# Minibinder variants against an NlpC/P60 domain-containing protein

The target was an NlpC/P60 domain-containing protein from Pseudomonadota.

Target sequence: MRQRVVDEAMTWLRTPYHHAARVKGAGVDCAQILIAVYSEVGLIDDFQPDDYPSDWMLHRSEERYLSHVTQYAHQVEAPKPGDLIVWKFGHCFSHGAIVVDYPLIIHAYRPEQMVVMGDATQPALARCGAKEREVTYWSLWKE

Starting binder sequence: MSPEEKRRAGADALVALYRSMVRMYRSFRRTARRLARQGDPYRAEIWRIAVESAGPGMARAGRRLEALLAQ

Folding the sequences together gives this model.
Amino acid sequence: MRQRVVDEAMTWLRTPYHHAARVKGAGVDCAQILIAVYSEVGLIDDFQPDDYPSDWMLHRSEERYLSHVTQYAHQVEAPKPGDLIVWKFGHCFSHGAIVVDYPLIIHAYRPEQMVVMGDATQPALARCGAKEREVTYWSLWKE
Amino acid sequence: MSPEEKRRAGADALVALYRSMVRMYRSFRRTARRLARQGDPYRAEIWRIAVESAGPGMARAGRRLEALLAQ
């Protein structure tokens, strides 16, 4: 099951970064890829903005999408393959990634403008100035 | 901030991104080699895939920097 999450995430590699998009090969953002991967493997229900009454919030919806995923998850101390990592960027923005083999991750990463494999400990993610950035780890497996 | 100051800040950010990507590439390569030496070829292959996927990103970052500096 964990390998299925990693395998599905890998099919998104090189998909261009586009805010509020979820189209493999054409566009995806940091939250939408998490919905796409975890719903495809059956760990969460799909979450489609067009199915909700308030579409005006789509461009501000990263926190809604991340909250959708984490409601199916529980916090863990050490991430395993398929787990979710969430970093806090101030009060208003969170970034998510899927663990491949910690610290190796896969994410839709705006600075690189596409879905890439990355390092969860890289300074841009791990540091907030001289301090460590707030980070949490989440498992969708009820063990 | 002036147009020139914005271009410089953008260029500095792209240089920092490129350097970070080179460091990750080297780190991924070291990890893949270490896992292979430790007799873990499955994980070693995963990290080799990470090394191979880094090249297009570095090339893209380089092209973005050149375009920004060329105006």

All structures were computed, and every statement about binding is a prediction drawn from a modeled interface, not a measurement.

## 1. F28L

The F28L variant was predicted to bind the target far worse than the starting design, which remained the reference. On the binder's first helix, F28 had packed against target L104, G118 and D119, whereas leucine only grazed L104. Binder M24 also lost contact with target Q122, and binder R64 lost its hydrogen bond to the target's P111 backbone. Leucine was probably too small to replace the broad aromatic ring.

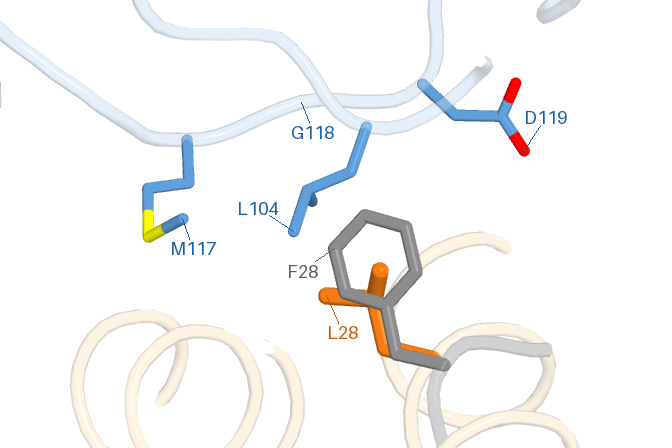
F28L beside target L104, M117, G118 and D119, with the old side chain gray, the new one orange and target residues blue. Throughout, dashed lines are the polar contacts of just the one model drawn; only those that persist from model to model count as bonds in the text.

## 2. W47K

With W47K in place, the binder was predicted to bind far more loosely, so the reference stood. W47, on the binder's second helix, had hydrogen-bonded to target D101 and rested against D101, P103 and L104. The variant could not be placed reliably on the target. Lysine can pair with aspartate, but its thin, flexible chain presumably could not cover the same surface.

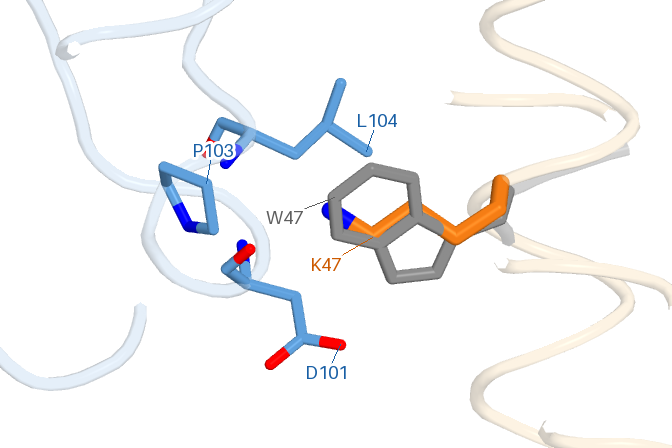
W47K laid onto the reference pose, with target D101, P103 and L104.

## 3. Y42T

In the Y42T variant, the binder's predicted hold on the target was stronger, and this became the reference. Y42, on the second helix, had hydrogen-bonded to target Q3, while threonine made no lasting target contact. The contacts did not explain the gain, though that bond was evidently dispensable.

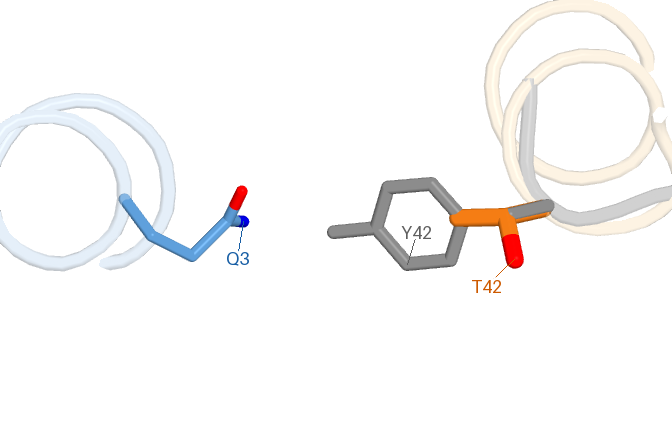
Y42T with target Q3.

## 4. W47N

The W47N variant was dropped, with far worse predicted binding than the reference. Its position on the target was uncertain. Asparagine can donate a hydrogen bond, as tryptophan did to target D101, but it probably lacked both the reach and the nonpolar surface to cover target P103 and L104.

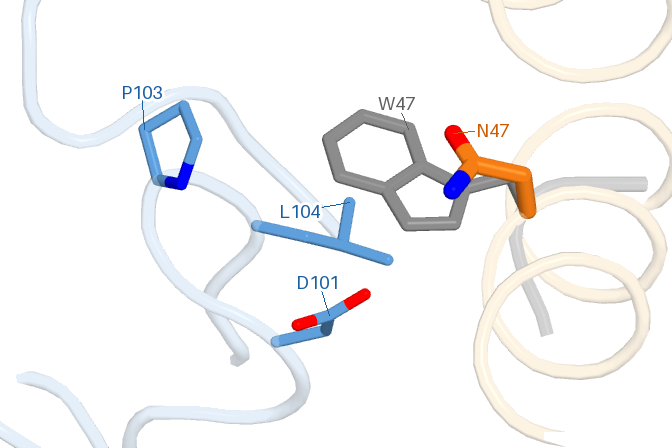
W47N overlaid on the reference pose, beside target D101, P103 and L104.

## 5. P41A

Once P41A was introduced, the binder was predicted to bind about as before, and the mutation was not kept. Neither proline nor alanine at this second-helix position touched the target consistently, which likely explained the indifference.

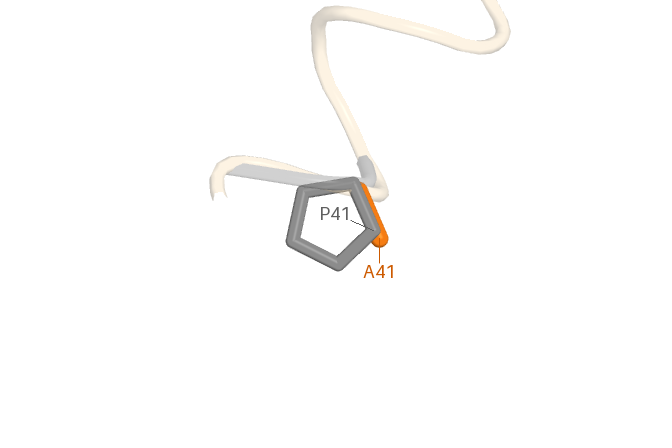
P41A, with no target residue near enough to draw.

## 6. F28L

In the F28L variant, now made alongside T42, the binder's predicted hold was again far weaker, and F28 stayed. Leucine gave up target G118 and D119 and scarcely reached L104. Packing also disappeared between binder M24 and target Q122, and between binder W47 and target D101. In both backgrounds, the ring appeared to support contacts beyond its own.

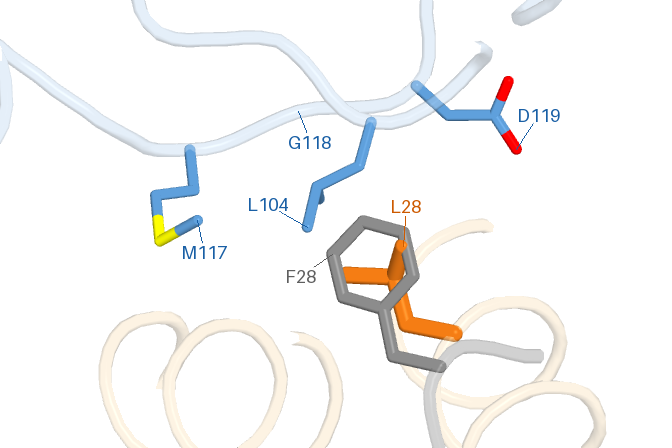
F28L with target L104, M117, G118 and D119.

## 7. W47R

The W47R variant was predicted to bind far worse and was discarded. No dependable bound arrangement emerged. Arginine is long and could in principle form a salt bridge with target D101, yet it fared like lysine and asparagine. Together, these variants suggested that the patch around target P103 and L104 needed tryptophan's large ring more than another polar partner for D101.

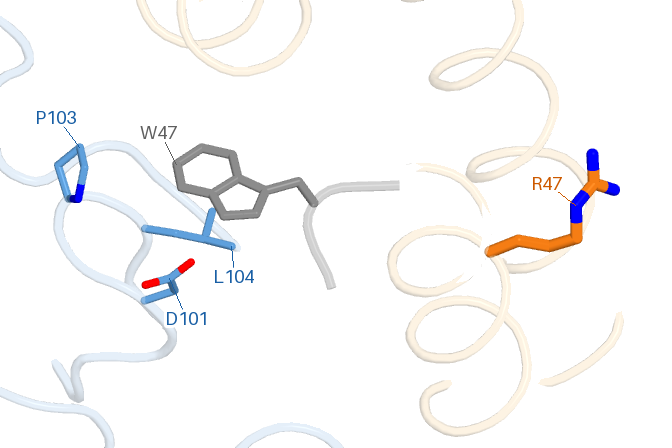
W47R superimposed on the reference pose, with target D101, P103 and L104.

## 8. M21Q

With M21Q in place, the binder was expected to bind more loosely, and the reference was unchanged. M21, on the first helix, had lain against target E112. Glutamine preserved that packing and added a hydrogen bond to E112, so the contacts alone did not account for the loss. Possibly the bond failed to repay the cost of stripping water from an amide held in that geometry.

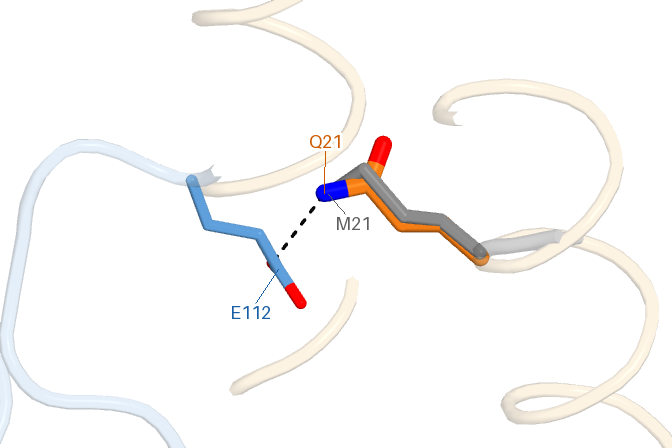
M21Q beside target E112.

## 9. A50M

In the A50M variant, the binder's predicted hold was far weaker, so alanine was retained. A50, on the second helix, had sat against target L104 and M117, and the methionine variant found no convincing placement. When a lone methyl group already touches the target there may be little spare room, and the longer side chain probably crowded the interface.

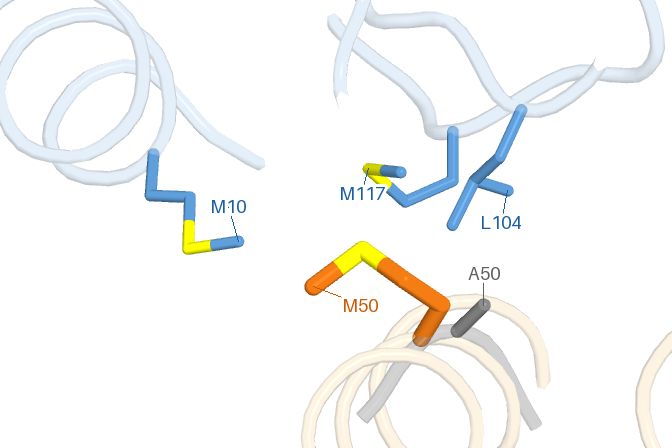
A50M laid onto the reference pose, with target M10, L104 and M117.

## 10. M21N

The M21N variant was predicted to bind better and became the reference, carrying Y42T with it. Asparagine hydrogen-bonded to target E112 without methionine's packing. Elsewhere, binder S20 gained a hydrogen bond to target Q122, and binder S53 settled against target M117 and bonded to its backbone. In exchange, binder M24 and P56 lost their packing against target Q122 and R14, respectively, and binder R60 lost its hydrogen bond to target Q113.

Glutamine had also bonded to target E112, so that bond alone was not the explanation. Asparagine is one methylene shorter, which may have let the helices seat more favorably.

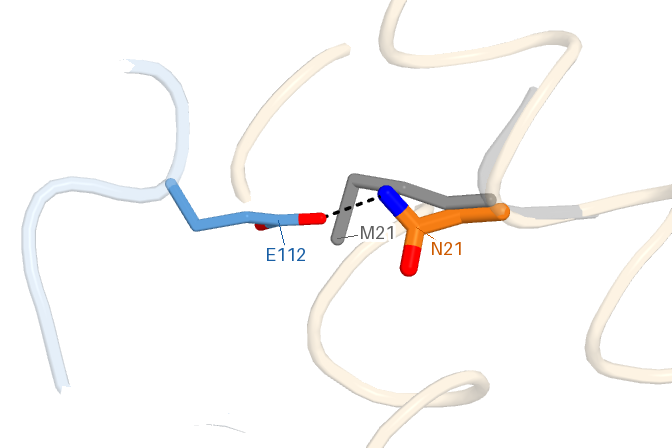
M21N beside target E112.

## 11. R60H

Once R60H was introduced, the binder was predicted to bind more loosely, and the mutation was rejected. In the reference, R60 on the second helix formed a salt bridge with target E112 and packed against M114, though it lay near the target's positive R14. Histidine kept the M114 contact and hydrogen-bonded to target Q113, but the salt bridge vanished, as did binder S20's bond to target Q122. Those losses apparently outweighed any relief from charge repulsion.

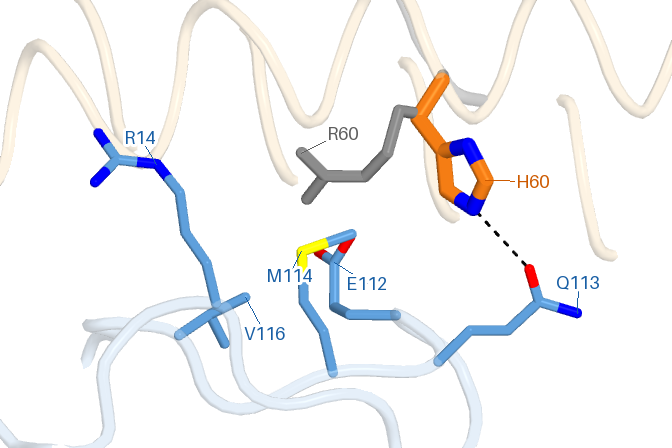
R60H among target R14, E112, Q113, M114 and V116.

## 12. R64H

In the R64H variant, the binder's computed hold was far weaker, and the reference stood. R64, on the second helix, had hydrogen-bonded to the backbone of target P111 and lain along Q113. Histidine only brushed Q113 and was probably too short to reach the backbone.

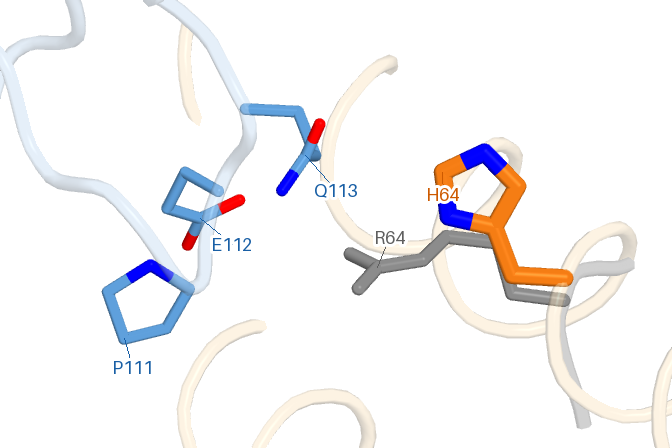
R64H with target P111, E112 and Q113.

## 13. R64Y

The R64Y variant was predicted to bind far worse and was set aside. Tyrosine made no persistent target contact. Binder S20 also lost its bond to target Q122, and binder R60 its packing against target M114. Neither ring had replaced arginine, suggesting that this site called for a long, flexible hydrogen-bond donor.

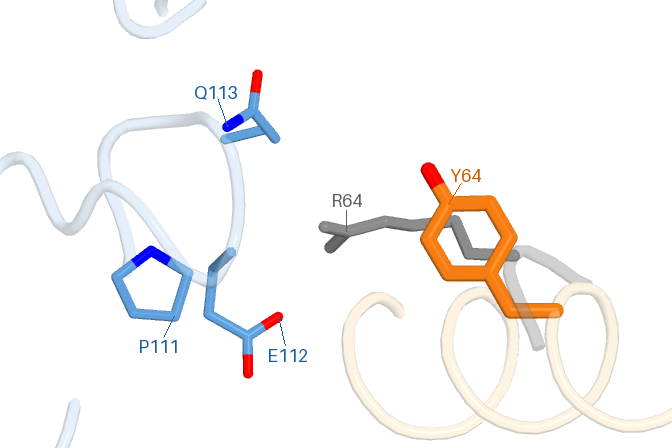
R64Y with target P111, E112 and Q113.

## 14. L17R

With L17R in place, the binder was predicted to bind far more loosely, so leucine stayed. L17, on the first helix, had packed against target P111 and E112. Arginine still touched P111, bonded to its backbone and formed a salt bridge with E112. However, binder R60 lost its own salt bridge to E112 and its contact with target M114, while binder S20 lost its bond to target Q122. The new arginine may have competed with R60, gaining local contacts at the expense of the wider interface.

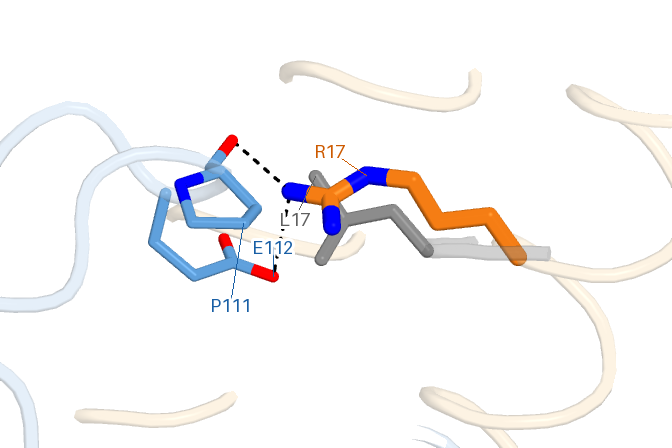
L17R beside target P111 and E112.

## 15. S53F

In the S53F variant, the binder's predicted hold was essentially unchanged, and serine was retained. S53, on the second helix, had touched target M117 and hydrogen-bonded to its backbone. Phenylalanine lost that bond but spread across target L13, R14, V116 and M117. The broader packing seemed to roughly offset the missing bond.

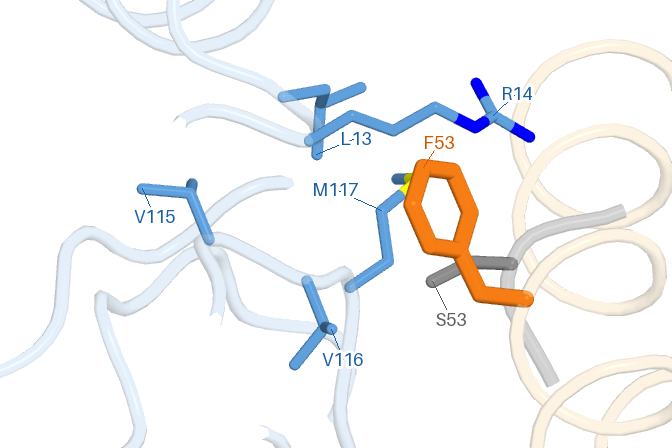
S53F with target L13, R14, V115, V116 and M117.

## 16. P56E

The P56E variant was predicted to bind better and became the reference. P56, on the second helix, had no longer been in stable contact with the target, whereas glutamate formed a salt bridge with target R14. Binder E52 also paired with R14, and binder R60 gained a hydrogen bond to the backbone of target E112, although binder S20's bond to target Q122 was lost. Charge complementarity probably helped, and removing a proline from the helix may have contributed too.

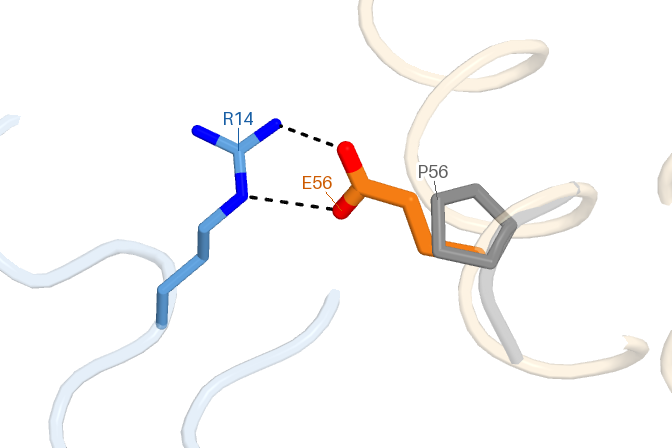
P56E beside target R14.

## The final design and what the target favored

The best design combined Y42T, M21N and P56E. Its interface was modeled with confidence, and it was predicted to bind far better than the start.

Final binder sequence: MSPEEKRRAGADALVALYRSNVRMYRSFRRTARRLARQGDPTRAEIWRIAVESAGEGMARAGRRLEALLAQ

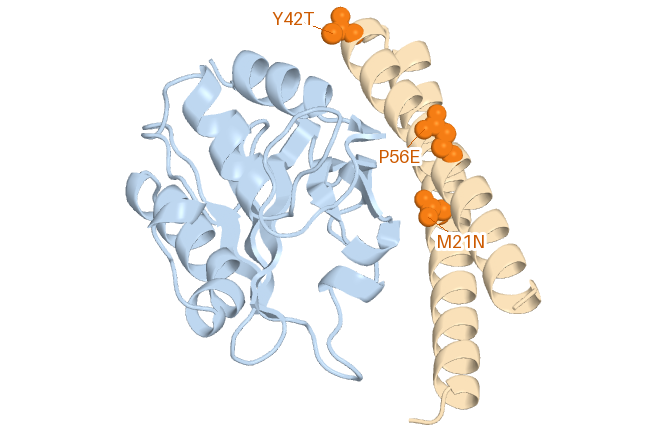
The final complex, with the target pale blue, the binder pale orange and side chains that differ from the start as orange spheres.

The predictions favored a binder with large aromatic rings at F28 and W47 and a small side chain at A50, all meeting target L104. Near target P111, E112 and Q113, they favored nonpolar L17, a short amide at N21, and arginines at positions 60 and 64. Glutamate at binder position 56, joined by E52, complemented target R14. Threonine was preferred to tyrosine at binder position 42, while position 41 tolerated alanine and position 53 phenylalanine.

The predictions argued against shrinking binder F28, replacing W47 with polar residues, enlarging A50, placing glutamine at 21 or arginine at 17, and exchanging R60 or R64 for rings. An added hydrogen bond or salt bridge did not by itself ensure better predicted binding, and each had to be weighed against changes across the rest of the interface.